# A nanobody against the molybdopterin synthase catalytic subunit

The starting design is a nanobody modelled with CDR2 against a helical patch and its framework and CDR3 along neighbouring loops and strands. Its target is the molybdopterin synthase catalytic subunit from Alphaproteobacteria. All structures and outcomes here are computed, and no affinity has been measured.

Target: MAVSVKVQTERFDAGALLDALTGRDSSCGAVASFTGQVRGGDDLVALELEHYPGVTEQALGRIADEAVRRWSLGEAVIIHRVGRMAVGEPIVFVGASAPHRRAALEATSFMIDILKTQAPFWKREHTSSGSHWVEPRPGDDEAASAWLAGEKESTA

Starting nanobody: EVQLQASGGGFVQPGGSLRLSCAASGSTILSYSIGWFRQAPGKEREFVSAIVNLLGDESYYADSVKGRFTISRDNSKNTVYLQMNSLRAEDTATYYCAPFSGYDPPGGGDYWGQGTQVTVSS

In silico complex, binder last:
Amino acid sequence: MAVSVKVQTERFDAGALLDALTGRDSSCGAVASFTGQVRGGDDLVALELEHYPGVTEQALGRIADEAVRRWSLGEAVIIHRVGRMAVGEPIVFVGASAPHRRAALEATSFMIDILKTQAPFWKREHTSSGSHWVEPRPGDDEAASAWLAGEKESTA
Amino acid sequence: EVQLQASGGGFVQPGGSLRLSCAASGSTILSYSIGWFRQAPGKEREFVSAIVNLLGDESYYADSVKGRFTISRDNSKNTVYLQMNSLRAEDTATYYCAPFSGYDPPGGGDYWGQGTQVTVSS
Repeated sequence: MAVSVKVQTERFDAGALLDALTGRDSSCGAVASFTGQVRGGDDLVALELEHYPGVTEQALGRIADEAVRRWSLGEAVIIHRVGRMAVGEPIVFVGASAPHRRAALEATSFMIDILKTQAPFWKREHTSSGSHWVEPRPGDDEAASAWLAGEKESTA
Repeated sequence: EVQLQASGGGFVQPGGSLRLSCAASGSTILSYSIGWFRQAPGKEREFVSAIVNLLGDESYYADSVKGRFTISRDNSKNTVYLQMNSLRAEDTATYYCAPFSGYDPPGGGDYWGQGTQVTVSS
């Protein structure tokens, strides 16, 4: 049972992170991962995130701990960037190893759905016309709420 | 849409207490994580505390306020409170409340509001 959480400004290598997660626990038949990246559109030039050291890592750790508990994961990994990131740059890696594929996939989805709406980050968009505070999206809260209400409970 | 109003600031002596309020209107705060931030003149805005809709309600604190400040939510009043005890001169700042969001790019907005001034005289 290992949780690995890091918040960093440096670019991460998602392929290397996935490789490191693979084959570490012979009782796990599945590994799943998700990489979030800056999506273009609406004149976007870059995304900028801030965090609060210690506090943000605790929240991410709490999310990963819950995923391990709910799906009996071998490992859960969250690597999240802060600072200014251009369109197309990776933002976050989430990975899970589990005995079976459904647990790995569901736990990965749970972790990204929760952290998108609940982890304490500040988010600004930089466009050609200026920088703006980012509002919560309709639907982001809906996915997170479904996990909390048990609508997306693990089936293990 | 939610609109947040911070209030409850004032002048207090070191060691004193204040309670800040973050009242929401236009929507319920049940679906939002709410954070308190502060900014002293000439300094960058810093995180103080949050009540996070994280797997249920969870409270988080900056190291500088841990043990002295307590955040709470009263859904019946659609308000988040920050109880500040054992205040120190370095707590002097304008305090703001705001919701958090993810990192996908939605439309822009400003949830900071006017803030509330807390002054702790040494």

Numbering is sequential along each chain, without an antibody scheme. Binder Phe37 and Phe47 share target Tyr52, while binder Tyr60 covers target Val55, Gln58 and Ala59. Each round mutates the best design so far, called the parent.

## CDR3 and its neighbouring loops

Round 1 makes Y32T, P99V and Y103M. Binder Tyr32 grazes target Pro136, and the other two have no consistent contact. Predicted binding after these mutations is reduced. The variant cannot be placed reliably, so the cause is unclear.

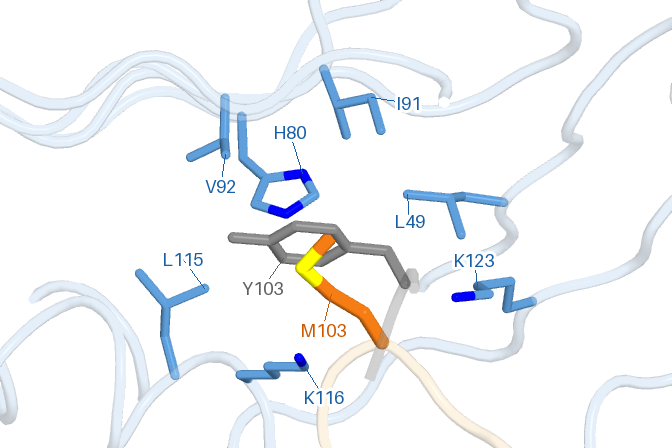
Y103M near target His80, Val92 and Lys116, with the old side chain gray, the new one orange and target residues blue. Each close-up shows one of several predicted models, with close polar atoms joined by dashes; the text counts only contacts that most of the models share.

Round 2 tries G107H, at a CDR3 glycine with no lasting target contact. With this mutation, modelled affinity slips. No dependable pose emerges, and contacts offer no explanation, though the loop may need glycine's flexibility.

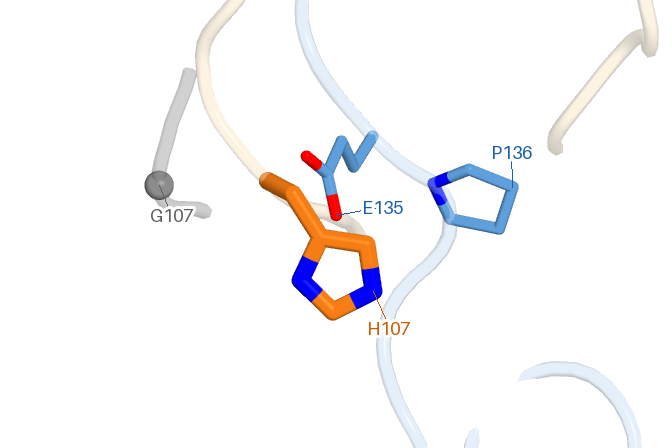
G107H laid onto the parent's pose, with target Glu135 and Pro136.

Round 3 makes L55F in CDR2, where the leucine rests against target Arg62 and Glu66. No effect on affinity is expected. The pose shifts and the ring additionally reaches target Ile63, Phe110 and Leu148, so this hydrophobic patch seems to have room for it. The parent keeps leucine.

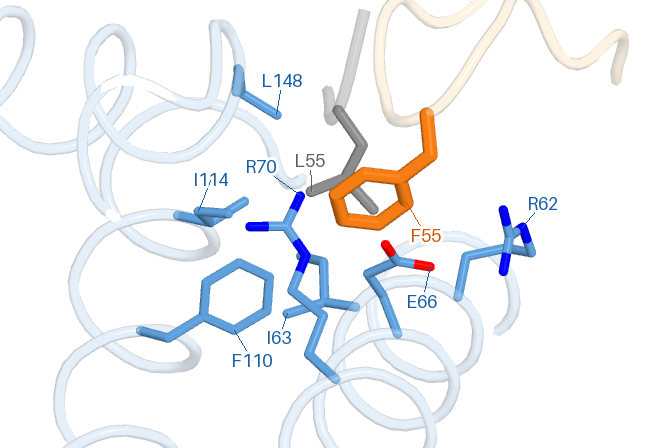
L55F among target Arg62, Ile63, Glu66, Phe110 and Leu148.

Round 4 combines L55I, F100N and D104Y. Binder Leu55 meets target Arg62 and Glu66, binder Phe100 covers target Pro120, and binder Asp104 brushes target Val134. The variant's computed affinity trails the parent's. Its placement is uncertain, but putting a polar amide where a ring covered proline is one plausible cost.

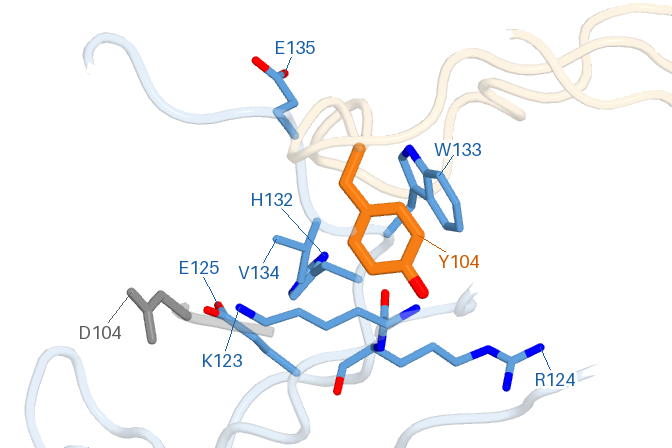
D104Y laid onto the parent's pose, near target Lys123, Trp133 and Val134.

Round 5 brings N53H, D104N and P105Y. Binder Asn53 skims target Gln118 and Leu148, binder Asp104 skims target Val134, and binder Pro105 has no stable partner. Introduce these and you get no real shift in predicted binding. The histidine leans on target Gln118, the asparagine lightly meets target Lys123 and Val134 to Pro136, and the tyrosine lies against that proline. Binder Gly102 gains a backbone hydrogen bond to target Ala119. These gains may only offset other costs, and none is kept.

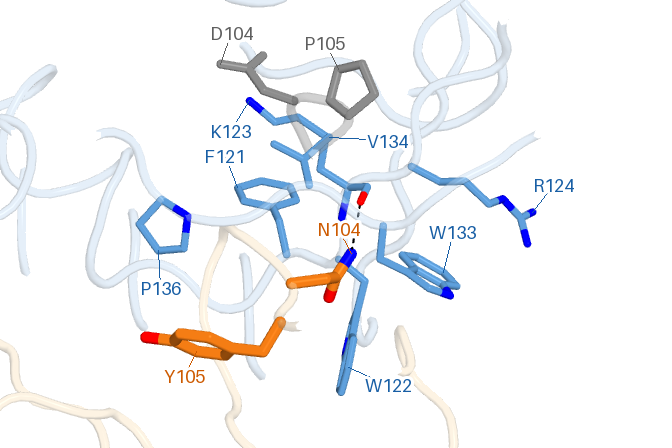
D104N and P105Y with target Lys123, Val134 and Pro136, the old binder laid onto the new pose.

## Around the target's Arg62 helix

Round 6 makes Y32T, S33Q and L54Y. Binder Tyr32 and Ser33 just reach target Pro136 and Gln118 respectively, while binder Leu54 nestles among target Ala59, Arg62, Ile63 and Gln118. Binding is predicted to be reduced. The model settles on no clear arrangement, though tyrosine may be too bulky for the leucine's niche.

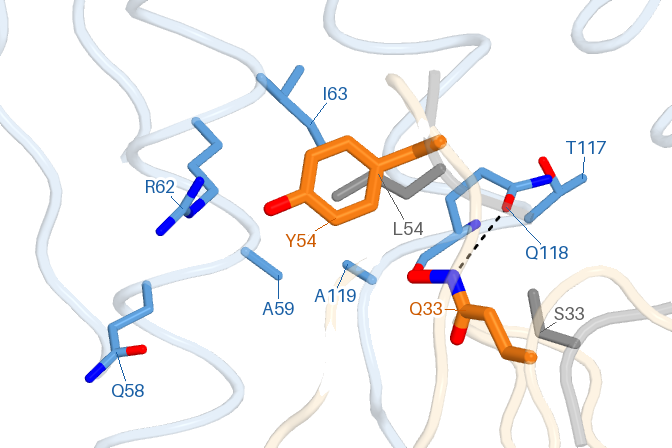
L54Y and S33Q with target Ala59, Arg62, Ile63 and Gln118.

Round 7 tries L54E, Y103L and D104M, replacing that same leucine, the unengaged tyrosine and the aspartate beside target Val134. With these made, expected affinity falls. There is no trustworthy pose, but burying a carboxylate against target Ala59 and Ile63 could be costly even with target Arg62 nearby.

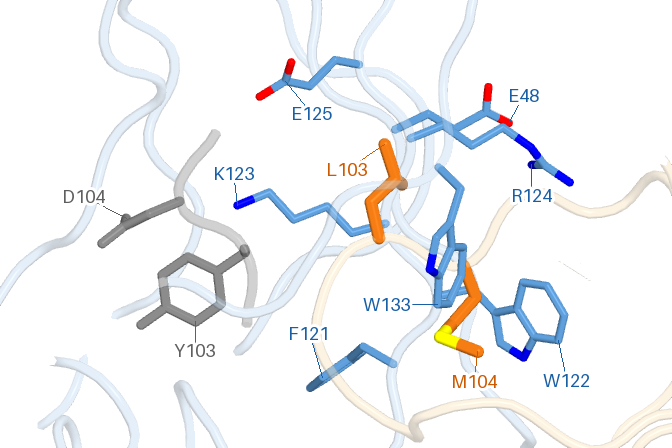
Y103L and D104M laid onto the parent's pose, near target Trp122, Lys123 and Trp133.

Round 8 combines E58P, Y103H and Y111K. Binder Glu58 forms a salt bridge with target Arg62, binder Tyr111 lies against target Trp133, and binder Tyr103 has no regular partner. The predicted effect on affinity is detrimental. The docking is unresolved. Proline might distort the CDR2 backbone, and lysine gives up an aromatic contact.

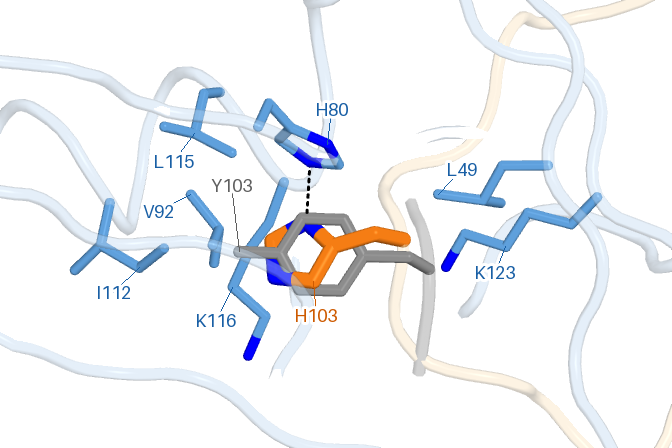
Y103H near target His80, Val92 and Lys116.

## CDR3 along the target's Pro120 stretch

Round 9 makes N53Q, G102A and Y111W. Binder Asn53 grazes target Gln118 and Leu148, binder Gly102 grazes target Lys123, and binder Tyr111 contacts target Trp133. The modelled affinity falls short of the parent's. Without a reliable complex I can only guess, but even a methyl group may crowd the glycine's position.

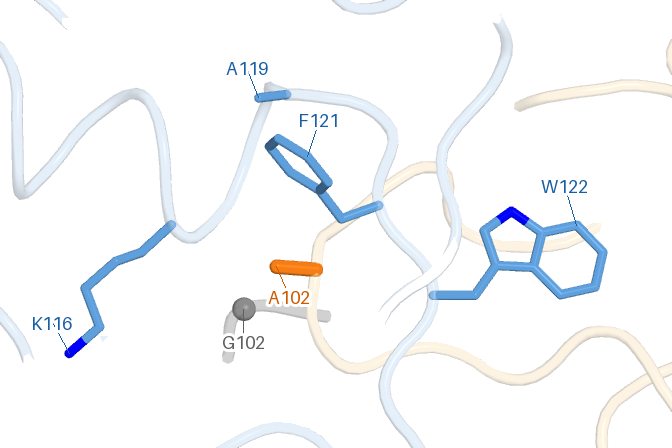
G102A with target Lys116, Ala119, Phe121 and Trp122.

Round 10 brings P99Y, F100H and Y103Q. Of the old residues, only binder Phe100 has a steady partner, target Pro120. Introduce these and you get a steep decline in predicted binding. No pose is convincing. Losing both proline's rigidity and a hydrophobic contact might unsettle CDR3.

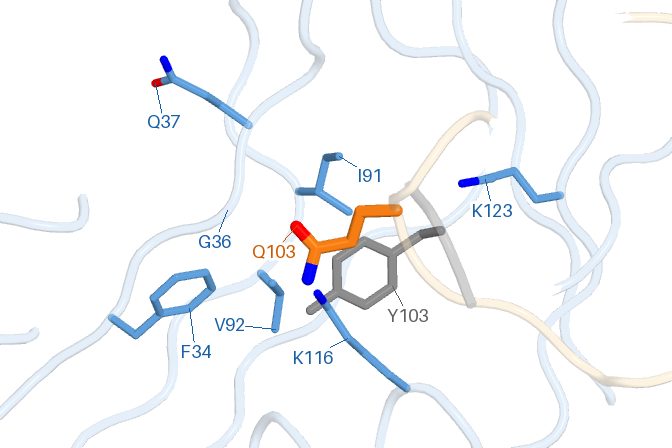
Y103Q near target Phe34, Val92, Lys116 and Lys123.

## Where CDR2 and CDR3 flank the site

Round 11 combines L55F, D104N and P105N. Binder Leu55 touches target Arg62 and Glu66, binder Asp104 brushes target Val134, and binder Pro105 is unengaged. Predicted binding is improved, and this becomes the parent.

The pose shifts, and binder Phe55 again adds target Ile63, Phe110 and Leu148. Binder Asn104 settles against target Val134, Glu135 and Pro136, and binder Asn105 against target Trp122. Binder Tyr103 now hydrogen-bonds to target His80 and pairs backbones with target Lys116. Since L55F alone is neutral, the gain probably involves the CDR3 mutations, alone or together with it.

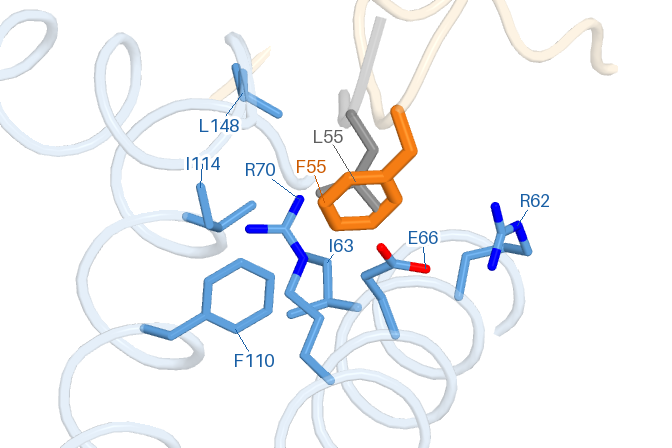
L55F with target Arg62, Ile63, Phe110, Ile114 and Leu148.

Round 12 makes F100I, S101G and G108D. Binder Phe100 contacts target Tyr52 and Pro120, binder Ser101 hydrogen-bonds to target Thr117's backbone, and binder Gly108 skims target Trp133. With these made, computed affinity is about preserved, and the parent stays.

The isoleucine keeps target Pro120 and pairs backbones with target Phe121. The aspartate forms a salt bridge to target Arg124 and a hydrogen bond to target Trp133. However, the serine's bond disappears, binder Leu54 loses target Gln118, and binder Asn104 loses target Val134. Gains and losses seem to cancel.

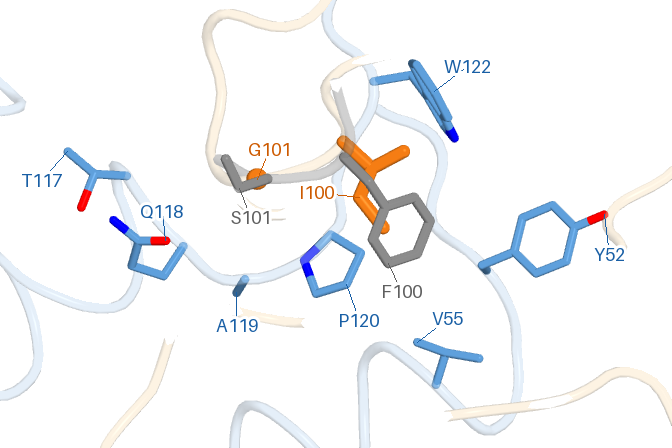
F100I and S101G with target Tyr52, Thr117 and Pro120.

Round 13 tries E58F, replacing the glutamate that forms a salt bridge with target Arg62. The predicted effect on affinity is beneficial, and the mutation is carried forward. The ring lies across target Gln58, Ala59 and Arg62. That arginine now hydrogen-bonds to the backbones of binder Leu54 and Gly56, and binder Tyr60 reaches target Gly54. An exposed salt bridge is apparently worth less here than covering the helix while backbone carbonyls satisfy the arginine.

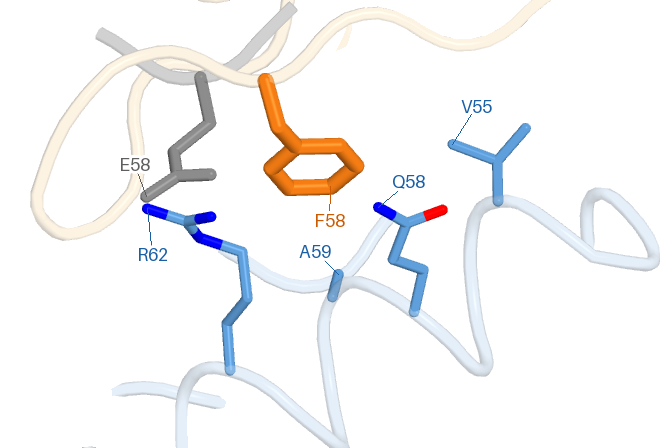
E58F with target Val55, Gln58, Ala59 and Arg62.

Round 14 brings L54I, G56S and N104D. Binder Leu54 contacts target Ala59, Ile63 and Gln118, and both it and binder Gly56 bond to target Arg62 through their backbones. In this parent, binder Asn104 only grazes target Phe121. The variant's expected affinity trails the parent's.

The isoleucine keeps the side-chain contacts but loses the backbone bond, while the serine does bond to target Arg62. The aspartate pairs with target Lys123 and touches target Pro136, but sits near target Asp140. The lost bond or that charge repulsion could be responsible.

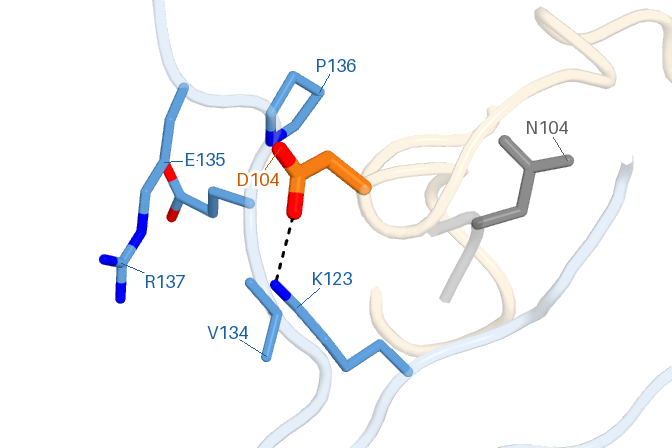
N104D with target Lys123, Glu135 and Pro136, the old binder laid onto the new pose.

## The centre of the interface

Round 15 combines S33N, V52F and F100L. Binder Ser33 has no lasting contact, binder Val52 brushes target Val55, and binder Phe100 touches target Tyr52, Val55 and Pro120. Introduce these and you get an improvement in predicted binding, so all three are kept.

Binder Asn33 hydrogen-bonds to target Gln118 and Lys152. Binder Phe52 takes over target Val55 and Pro120, binder Leu100 meets target Trp122, and binder Asn105 bonds to target Phe121's backbone. The large and small hydrophobes may fit better this way round, though no mutation is tested alone.

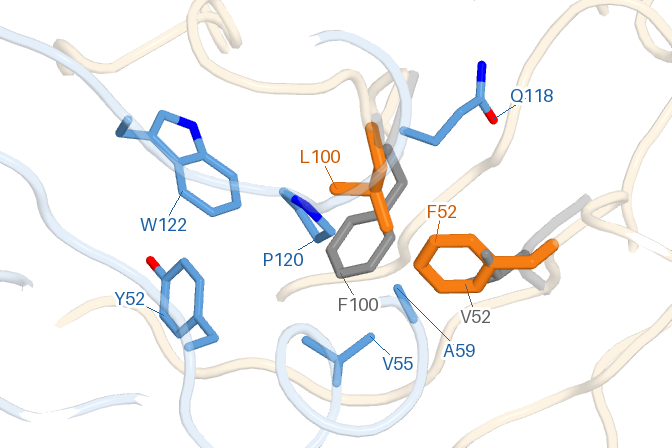
F100L and V52F with target Tyr52, Val55, Pro120 and Trp122.

Round 16 makes D57E, G102V and N104D. Binder Asp57 skims target Arg62, binder Gly102 pairs backbones with target Thr117 and Phe121, and binder Asn104 rests on target Val134 to Pro136. Modelled binding is reduced, and the parent stays.

The glutamate finds no partner, the valine touches target Thr117 without the backbone bonds, and the aspartate approaches target Glu135. Binder Asn105 gains target Trp133, but binder Tyr103 loses target His80 and its backbone bond to target Lys116. Crowding and charge repulsion may both displace the loop.

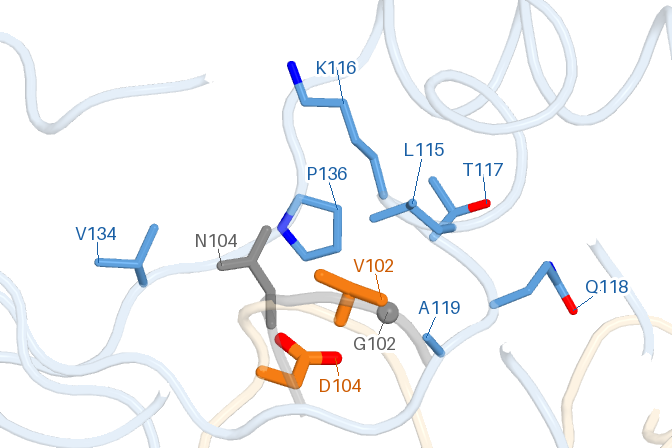
G102V and N104D with target Lys116, Thr117, Val134 and Pro136.

## What this target wants

The best design is the one from round 15, carrying S33N, V52F, L55F, E58F, F100L, D104N and P105N. It is predicted to bind far better than the start, with moderate confidence in the modelled interface.

Best design: EVQLQASGGGFVQPGGSLRLSCAASGSTILSYNIGWFRQAPGKEREFVSAIFNLFGDFSYYADSVKGRFTISRDNSKNTVYLQMNSLRAEDTATYYCAPLSGYNNPGGGDYWGQGTQVTVSS

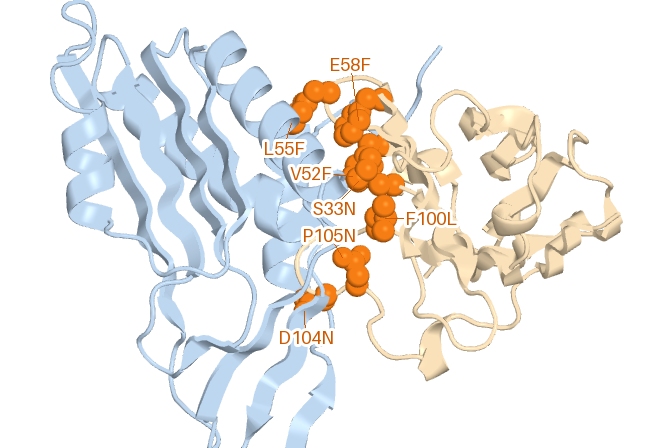
The whole complex, target pale blue and binder pale orange, with side chains that differ from the start as orange spheres.

The predictions favor hydrophobic cover on the target's helices: binder Leu54 by target Ala59 and Ile63, binder Phe55 toward target Phe110, and especially binder Phe58 over target Arg62, the only gain traced to a single mutation. Binder Phe37, Phe47, Phe52, Tyr60 and Leu100 cover the adjoining surface of target Tyr52, Val55, Pro120 and Trp122.

Elsewhere they favor backbone pairing through binder Gly102 and Tyr103, whose side chain also reaches target His80, and neutral amides at binder positions 33, 104 and 105.

They lean against replacing binder Leu54, Gly102, Tyr103 or Gly107, polar residues at binder position 100, and aspartate at binder position 104 near the target's acidic loop. Apart from Gly107, these cautions rest on combined mutations and are tentative.